The target is a bacterial mobilization protein.

Target sequence: MRRRAVRIQVWVNNDENARLQASAKKSGLSQEGYIRSLINGYVPKAMPPPDYFALMRELHAIGNNLNQLAAKAHATGHLDRTAFQQEADHLRRAVQQIQQAVTAPEPRTEPQGNPNVHPP

Starting minibinder sequence: SSKEVIEKYKDELEKIREEASSYSPKEKVAIIARLAKAYRELVKAINKSGEPVTKEDIDMLMMFADLFKLLA

In silico complex, binder last:
């Protein structure tokens, strides 16, 4: 006898199925394991962390560094231009990484958001 | 000039600040990419001029810093 004795069935379309398969794979779980996690109110994390969350952590660090540079410039009248440029380069690299990840082929079949396609 | 860059972006940055709590993750990525471009333009303008940094320059940099932390 199975420890889990209740079976549920749902019809999904092809996009929903592909999304489920990709999410389970990113989490290192079977489809059943992933579904059970969701039912229990837990969203399994991707391994490694998604580029989105990496971008958010870098953005927060950059924001803190800019606050410090601006406060020092306000107090001294001098801006550390090298440090300012370094934070700009850091942010550019972080954005490029997530933009490359979004446009690269994915195990999912669903369209990725395209952050570089916006009207001015 | 940094003044031109500030004028170009100031209204957009304020709108982003007002709407920041409503962006989806996908929208945030797009906004951050646009902010990164605007920030680089400001850095280039400040560094190119060789002029002393102004209070307006520092205020705009603080605005970027606040927005980056708000969106994160």
């Amino acid at each position: 006898m199975r420890r889990r004795a209740v079976r549920i069935q749902v019809w999904v379309n092809n996009d929903e199925n592909a999304r489920l398969q990709a999410s389970a794979k990113k989490s290192g779980l079977s489809q059943e394991g992933y579904i059970r996690s969701l039912i229990n109110g837990y969203v399994p994390k991707a391994m490694p962390p998604p580029d989105y969350f990496a971008l958010m952590r870098e953005l927060h660090a950059i924001g803190n560094n800019l606050n410090q540079l601006a406060a020092k410039a306000h107090a001294t009248g001098h801006l550390d231009r090298t440090a300012f440029q370094q934070e700009a380069d850091h942010l550019r690299r972080a954005v490029q990484q997530i933009q490359q990840a979004v446009t690269a082929p994915e195990p999912r079949t669903e369209p990725q958001g395209n952050p570089n396609v916006h009207p001015p | 000039s940094s003044k031109e860059v500030i004028e170009k972006y100031k209204d957009e940055l304020e709108k982003i600040r007002e709407e920041a709590s409503s962006y989806s993750p996908k929208e945030k990525v797009a906004i951050i990419a646009r902010l990164a471009k605007a920030y680089r333009e400001l850095v280039k303008a400040i560094n190119k001029s060789g002029e002393p940094v102004t209070k307006e320059d520092i205020d705009m940099l603080m605005m970027f810093a606040d927005l980056f932390k708000l969106l994160a």

Every structure here, and every rise or fall in binding, is a computed prediction that no measurement has checked.

## Positions 25, 32 and 47

The binder's Pro25 rests on the target's Tyr52, Ile32 on its Leu55 and Leu59, and Asn47 on its Arg81 while hydrogen-bonding to its Gln85. What happens with tyrosine in place of Pro25 and Asn47, and leucine in place of Ile32?

The variant scores far below its parent, the starting design. Tyr25 reaches additional target residues, including Pro48 and Val102, but Tyr47 loses the bond to Gln85, and the binder's Phe68 leaves the target's Leu59. Gains at the edge may not repay such losses.

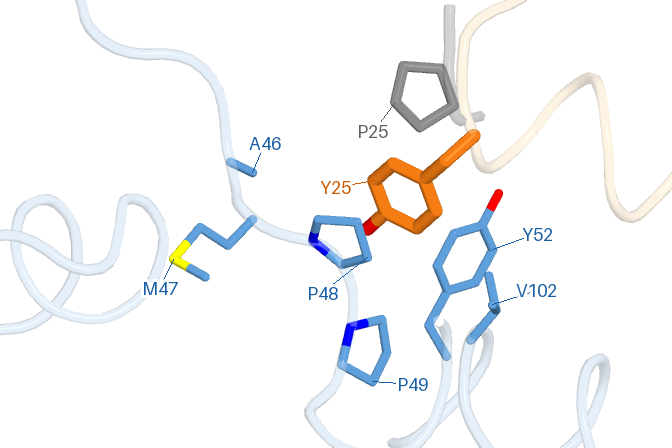
Tyrosine in place of Pro25 near the target's Pro48, Tyr52 and Val102, with the old side chain gray, the new one orange and target residues blue. These views use one predicted model apiece and draw its polar contacts as dashes; some don't hold up in repeat predictions, and the text doesn't count them.

## Positions 29, 33 and 36

Along the binder's second helix, Val29 touches the target's Tyr52 and Ile98, Ala33 grazes its Val95 and Gln99, and Ala36 meets its Leu91. How does the binder fare with isoleucine in place of Val29, phenylalanine in place of Ala33 and valine in place of Ala36?

It falls far below the parent, and no reliable binding arrangement emerges. Enlarging three side chains on one face may overcrowd it.

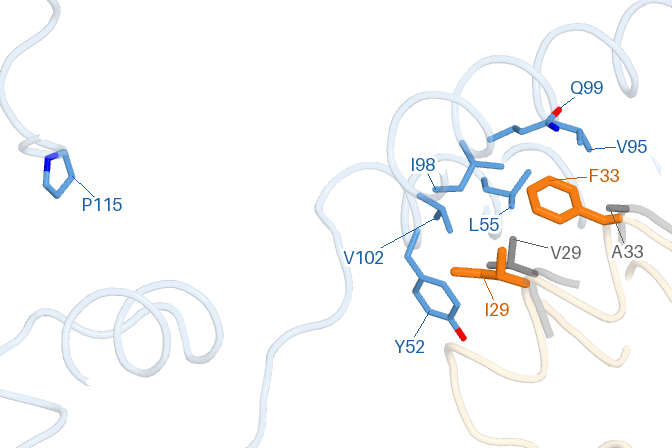
Isoleucine in place of Val29 and phenylalanine in place of Ala33, near the target's Tyr52, Val95 and Ile98.

## Positions 51, 68 and 69

The backbone of the binder's Glu51 hydrogen-bonds to the target's Arg81. On the binder's third helix, Phe68 nestles among the target's Leu59, Ile62, Gly63, Leu66 and Leu91, and Lys69 bonds to its Asn64. What follows from aspartate in place of Glu51, isoleucine in place of Phe68 and glutamate in place of Lys69?

This variant scores far below the parent and docks differently. Ile68 now meets the target's Leu66, Phe84 and Ala88, Glu69 forms a salt bridge with its Arg92, and Asp51 has no steady partner. The aromatic ring may have helped fix the binder's position.

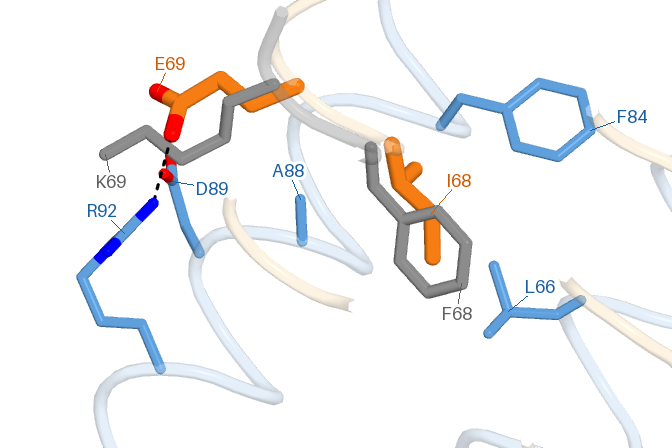
Isoleucine in place of Phe68 and glutamate in place of Lys69 near the target's Phe84 and Arg92, with the parent overlaid on the variant.

## Positions 33, 39 and 65

The binder's Tyr39 lies against the target's Leu66, Phe84 and Ala88, bonding to the Phe84 backbone. Ala65 faces the target's Gly63, Leu66 and Asn67, and Ala33 skims its Val95. What about leucine in place of both Ala33 and Tyr39, with tyrosine in place of Ala65?

The result is far below the parent, without a dependable model of the complex. A ring at 65 probably has no room against the target helix, though losing the ring at 39 could also matter.

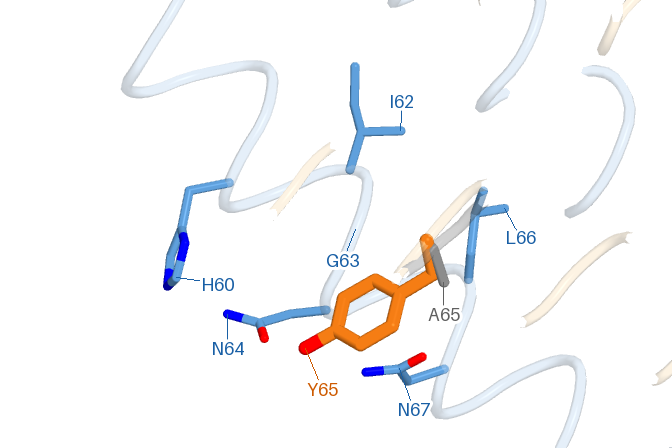
Tyrosine in place of Ala65, overlaid on the parent complex near the target's Gly63, Leu66 and Asn67.

## Positions 30, 40 and 47

The binder's Ala30 has no steady partner, Arg40 lies against the target's like-charged Arg92, and Asn47 contacts its Arg81 and Gln85. Where do lysine in place of Ala30, asparagine in place of Arg40 and glutamate in place of Asn47 leave the design?

It scores far below the parent, and its placement is uncertain. Removing a likely repulsion is evidently not enough, and the contacts do not explain the drop.

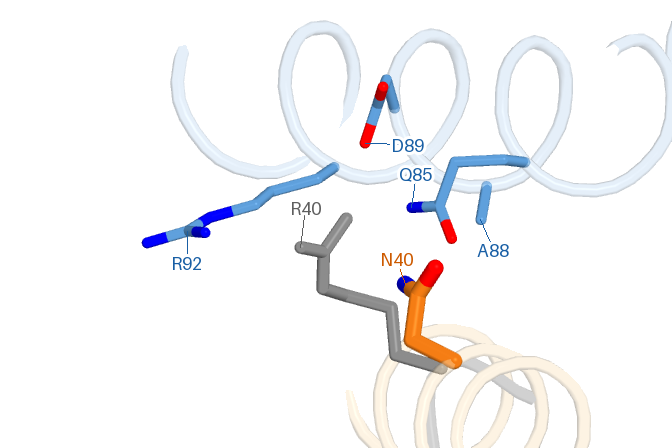
Asparagine in place of Arg40, overlaid on the parent complex near the target's Asp89 and Arg92.

## Positions 29, 32 and 40

The binder's Val29 and Ile32 cover the target's Tyr52, Ile98, Leu55 and Leu59, while Arg40 adjoins its Arg92. What comes of threonine in place of Val29, alanine in place of Ile32 and lysine in place of Arg40?

No convincing complex forms, and the variant ends far below the parent. A hydroxyl and a shortened side chain probably cover this oily patch poorly, while lysine retains the positive charge.

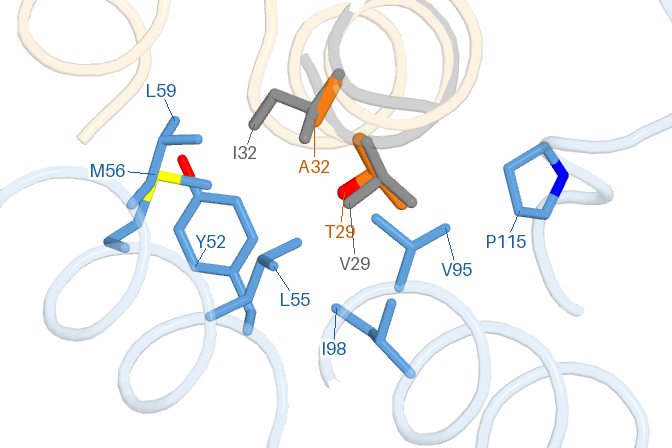
Threonine in place of Val29 and alanine in place of Ile32, overlaid on the parent complex near the target's Tyr52, Leu59 and Ile98.

## Positions 43, 64 and 71

The binder's Val43 sits on the target's Phe84 and Gln85, Phe64 brushes its Leu66, and Leu71 brushes its Met56 and Leu59. Suppose we put threonine in place of Val43, tyrosine in place of Phe64 and phenylalanine in place of Leu71: what then?

The score drops far below the parent's. Thr43 only skims the target, Tyr64 has no steady contact, and Phe71 stays marginal. Looser packing on the target's Phe84 may contribute, as might changes within the binder's own core.

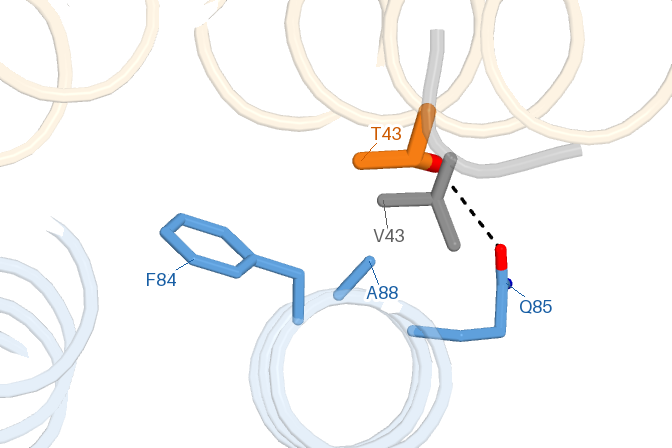
Threonine in place of Val43 beside the target's Phe84, Gln85 and Ala88.

## Positions 26, 53 and 65

The binder's Lys26 has no lasting contact, Val53 touches the target's Leu79, and Ala65 faces its Gly63, Leu66 and Asn67. What is the effect of arginine in place of Lys26, isoleucine in place of Val53 and threonine in place of Ala65?

The variant scores far below the parent and cannot be placed reliably. The first two swaps are conservative, so suspicion falls on branched threonine in the tight space at 65.

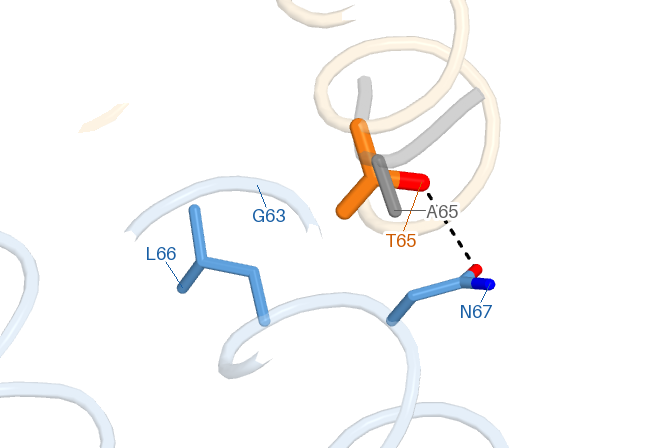
Threonine in place of Ala65 beside the target's Gly63, Leu66 and Asn67.

## Positions 28, 51 and 68

The binder's Lys28 grazes the target's Tyr52, Glu51 bonds through its backbone to the target's Arg81, and Phe68 sits among the target's leucines. How do isoleucine in place of both Lys28 and Phe68, and phenylalanine in place of Glu51, perform?

Together they score below the parent, with the binder docked differently. Phe51 lands around the target's Pro48 and Tyr52, Ile28 near its Leu79, and Ile68 by its Phe84. Both variants with Ile68 relocate, which suggests an anchoring role for phenylalanine.

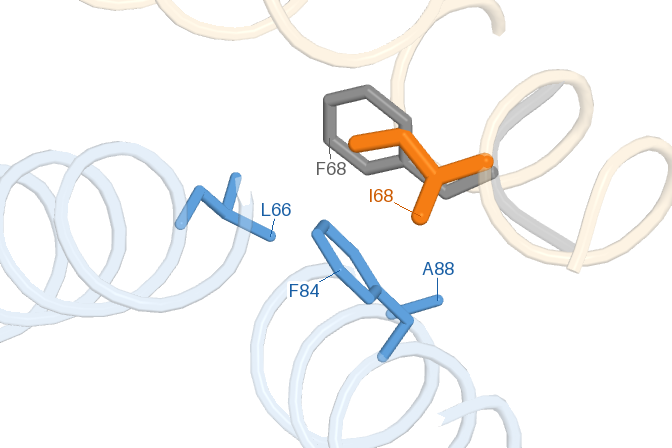
Isoleucine in place of Phe68 near the target's Leu66, Phe84 and Ala88, with the parent overlaid on the variant.

## Positions 61, 65 and 68

The binder's Leu61 touches the target's Leu79 and Phe84, while Ala65 and Phe68 both meet its Gly63 and Leu66. What do phenylalanine in place of Leu61, glutamate in place of Ala65 and tyrosine in place of Phe68 do?

They put the variant far below the parent, with no trustworthy binding geometry. All add bulk, and two would bring polar groups into close packing, where shedding water is costly.

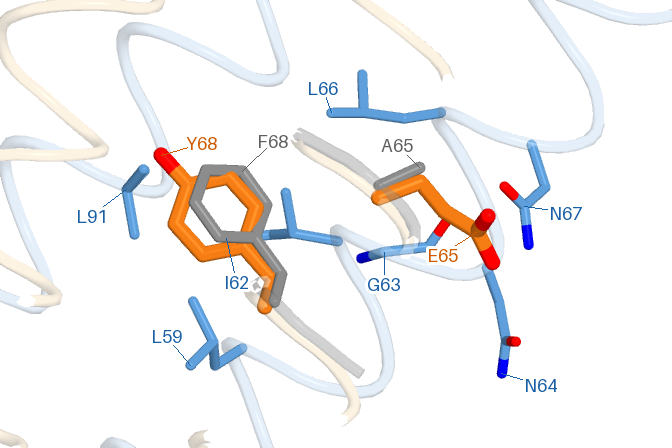
Tyrosine in place of Phe68 and glutamate in place of Ala65, overlaid on the parent complex near the target's Leu59, Gly63 and Leu66.

## Positions 25, 43 and 65

The binder's Pro25 meets the target's Tyr52, Val43 its Phe84 and Gln85, and Ala65 its Gly63, Leu66 and Asn67. What happens with isoleucine in place of Pro25, glutamate in place of Val43 and glycine in place of Ala65?

This variant scores above the parent and replaces it, carrying all three swaps forward. Ile25 adds the target's Pro48, Glu43 keeps valine's partners, and Gly65 makes only glancing contact. The binder's Val29 shifts from the target's Tyr52 toward its Gln99 and Val102. Glycine may let the helices settle closer, though no swap is tested alone.

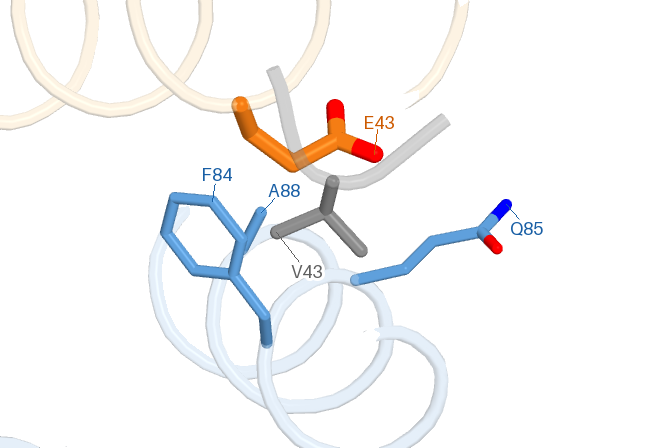
Glutamate in place of Val43 beside the target's Phe84, Gln85 and Ala88.

## Positions 52, 66 and 69

In the new parent, Pro52 grazes the target's Arg81, Asp66 hydrogen-bonds to its Asn67, and Lys69 bonds to its Asn64 and Asn67. What follows from glutamine in place of Pro52, glutamate in place of Asp66 and proline in place of Lys69?

The score slips below the parent's. Gln52 stays peripheral, and neither Glu66 nor Pro69 keeps those bonds. Proline cannot donate a hydrogen bond and may distort the helix, so a weakened polar network is a plausible cause.

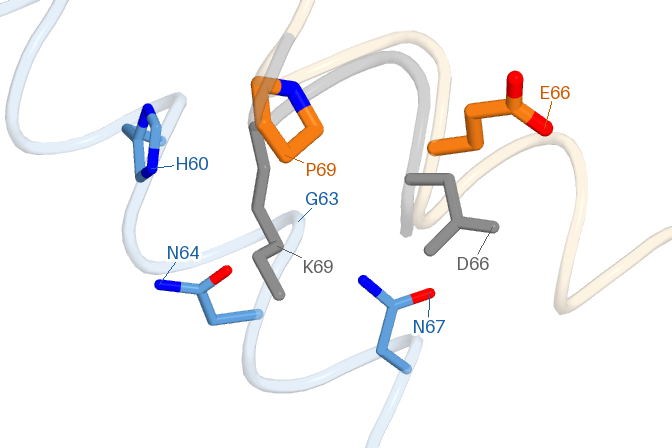
Proline in place of Lys69 and glutamate in place of Asp66, near the target's His60, Asn64 and Asn67.

## Positions 39, 40 and 43

The binder's Tyr39 lies on the target's Leu66, Phe84, Ala88 and Leu91 and bonds to the Phe84 backbone. Arg40 pairs with the target's Asp89 near its Arg92, and Glu43 touches its Phe84 and Gln85. What about phenylalanine in place of Tyr39, asparagine in place of Arg40 and valine in place of Glu43?

The variant scores about level with the parent, which stays. Phe39 keeps the ring's packing, Asn40 loses contact, and Val43 still meets the target's Phe84. Unless the effects cancel, the hydroxyl and salt bridge seem dispensable.

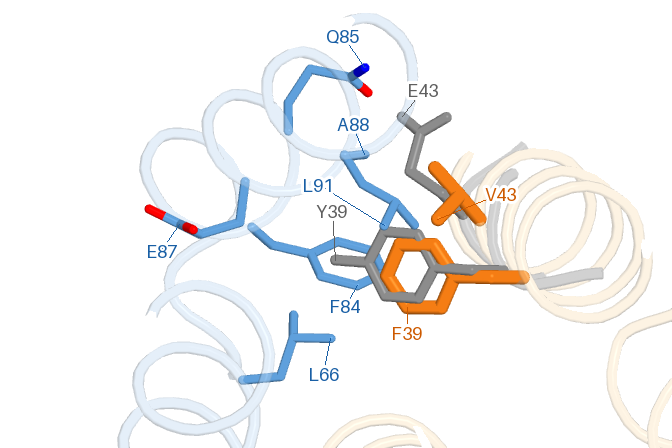
Phenylalanine in place of Tyr39 and valine in place of Glu43, near the target's Leu66, Phe84 and Leu91.

## Positions 43, 51 and 68

The binder's Glu43 rests on the target's Phe84 and Gln85, Glu51 bonds to its Arg81, and Phe68 contacts its Leu59, Leu66 and Leu91. How does the design fare with aspartate in place of Glu43, glutamine in place of Glu51 and tryptophan in place of Phe68?

It comes in below the parent. Gln51 preserves the backbone bond, but Asp43 loses the target's Gln85 and Trp68 trades its Leu66 for Gly63. The larger ring may sit less well in this hollow.

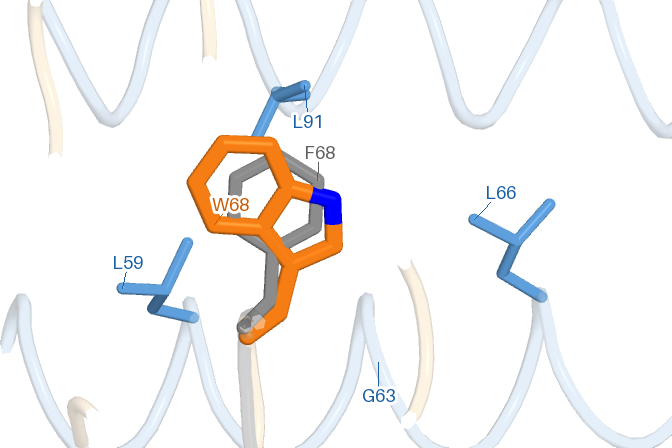
Tryptophan in place of Phe68 among the target's Leu59, Gly63, Leu66 and Leu91.

## Positions 36, 39 and 58

The binder's Ala36 touches the target's Leu91, Tyr39 packs around and bonds to its Phe84, and Ile58 meets its Ala70, Ala73 and His74. What comes of leucine in place of both Ala36 and Ile58, with phenylalanine in place of Tyr39?

Scoring above the parent, this variant takes over with all three swaps. Leu36 extends to the target's Arg92 and Val95, Phe39 retains its packing, and Leu58 keeps the target's Ala73 and His74. The binder's Arg40 loses its salt bridge. Broader hydrophobic cover from Leu36 is a likely contributor, although it is not isolated.

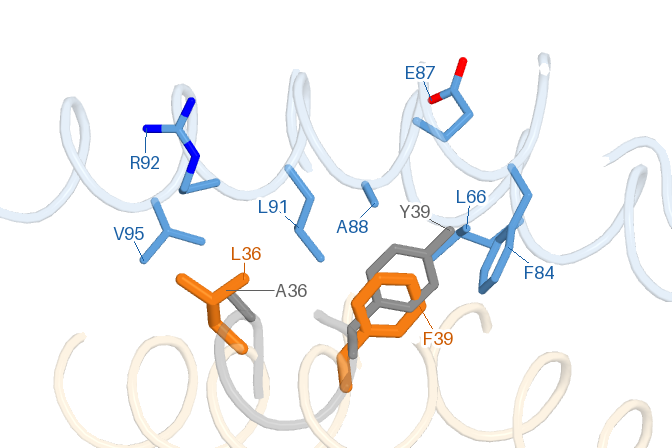
Phenylalanine in place of Tyr39 and leucine in place of Ala36, near the target's Phe84, Leu91 and Val95.

## Positions 29, 39 and 58

The binder's Val29 now touches the target's Ile98, Gln99 and Val102, Phe39 its Leu66, Phe84, Ala88 and Leu91, and Leu58 its Ala73 and His74. What if we put leucine in place of both Val29 and Phe39, and valine in place of Leu58?

The variant scores below the parent. Leu29 keeps only the target's Ile98, Leu39 loses its Ala88 and Leu91, and Val58 trades its Ala73 for Ala70. Every swap is hydrophobic, so shape is the likelier problem.

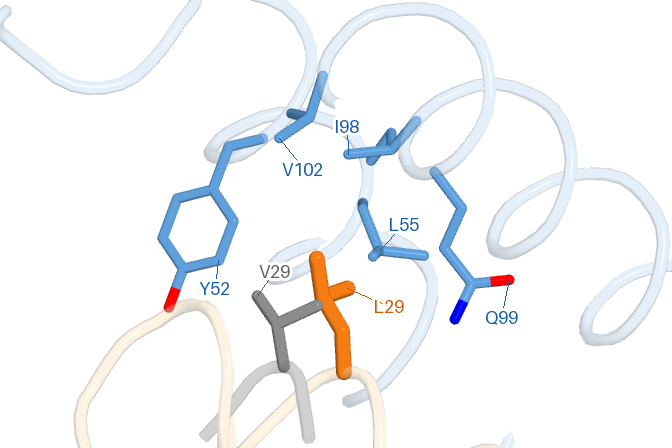
Leucine in place of Val29 near the target's Ile98, Gln99 and Val102.

## Positions 39, 59 and 72

The binder's Phe39 spans the target's Leu66, Phe84, Ala88 and Leu91, Asp59 hydrogen-bonds to its His74, and Ala72 touches its Met56, Leu59 and His60. Where do methionine in place of Phe39, threonine in place of Asp59 and leucine in place of Ala72 lead?

The score lands far below the parent's, and the complex is poorly defined. The lost ring, a disrupted bond or crowding at the binder's end could each be responsible.

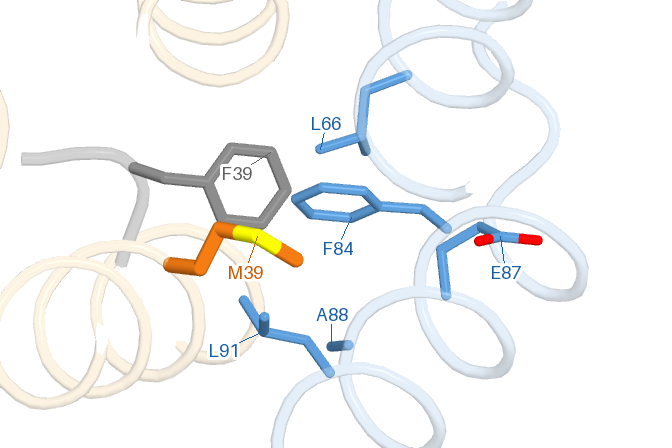
Methionine in place of Phe39 near the target's Leu66, Phe84 and Leu91.

## Positions 26, 29 and 68

The binder's Lys26 has no steady partner, Val29 meets the target's Ile98, Gln99 and Val102, and Phe68 its Leu59, Leu66 and Leu91. What is the effect of glutamine in place of Lys26, threonine in place of Val29 and leucine in place of Phe68?

This combination scores below the parent. Gln26 remains unengaged, Thr29 keeps only the target's Gln99, and Leu68 exchanges its Leu66 for Gly63. Thinner hydrophobic packing at both sites probably accounts for the decline.

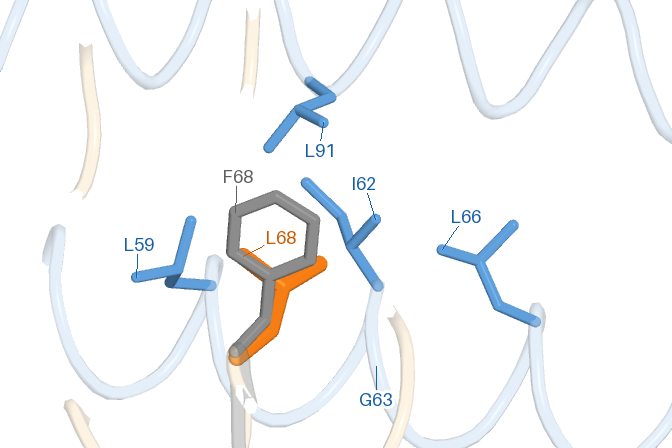
Leucine in place of Phe68 among the target's Leu59, Gly63, Leu66 and Leu91.

## Positions 39, 43 and 65

The binder's Phe39 covers the target's Leu66, Phe84, Ala88 and Leu91, Glu43 touches its Phe84, and Gly65 skims its Gly63, Leu66 and Asn67. What happens with methionine in place of both Phe39 and Glu43, and alanine in place of Gly65?

The variant falls far below the parent. Met43 adds the target's Leu79, but Met39 loses its Ala88 and Leu91. Ala65 presses on the target's Leu66 and Asn67, while the binder's Leu61 loses the target's Leu66 and Ala70. The added methyl may wedge the helices apart, compounding the loss of the ring.

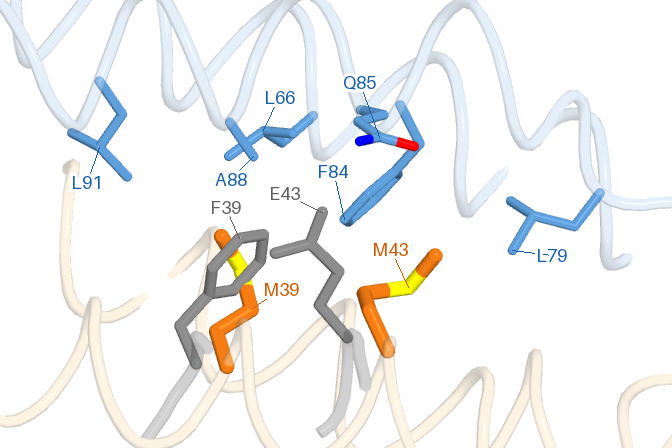
Methionine in place of both Phe39 and Glu43, near the target's Leu66, Leu79 and Phe84.

## What the target asks of a binder

The best design is the variant that introduces Leu36, Phe39 and Leu58 while inheriting Ile25, Glu43 and Gly65. It scores far above the start, with a confidently predicted interface.

Final sequence: SSKEVIEKYKDELEKIREEASSYSIKEKVAIIARLLKAFRELEKAINKSGEPVTKEDLDMLMMFGDLFKLLA

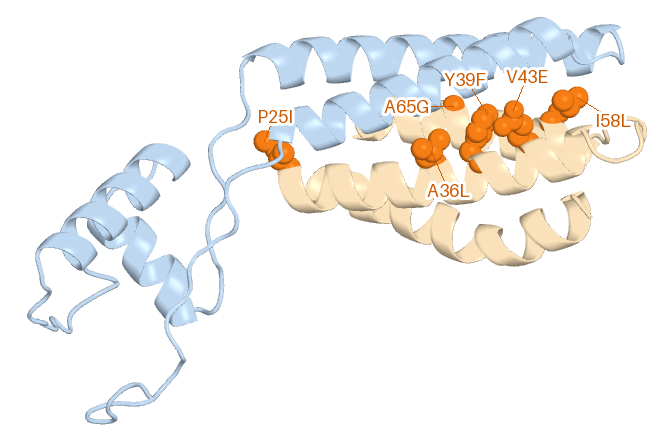
The final complex, with the target pale blue, the binder pale orange and side chains that differ from the start shown as orange spheres.

The predictions favor a continuous hydrophobic face across the binder's second and third helices. Ile25, Val29, Ile32 and Leu36 cover the target's Tyr52, Ile98, Leu59 and Val95. An aromatic ring at binder position 39 and phenylalanine at 68 both reach the target's Leu66 and Leu91, with the binder's Leu58 and Leu61 extending the face toward the target's His74 and Phe84. Binder position 65 appears to need very little bulk, preferably glycine.

Around this core, the models favor keeping hydrogen bonds from the binder's Asp66 and Lys69 to the target's Asn67, from Asp59 to its His74, and from Asn47 and the nearby backbone to its Arg81. A salt bridge from the binder's Arg40 seems optional.

The predictions argue against nonaromatic residues at binder position 39, replacing Phe68 or Val29, enlarging position 65 and putting proline at 69. Because the swaps always come in groups, each of these preferences remains an inference.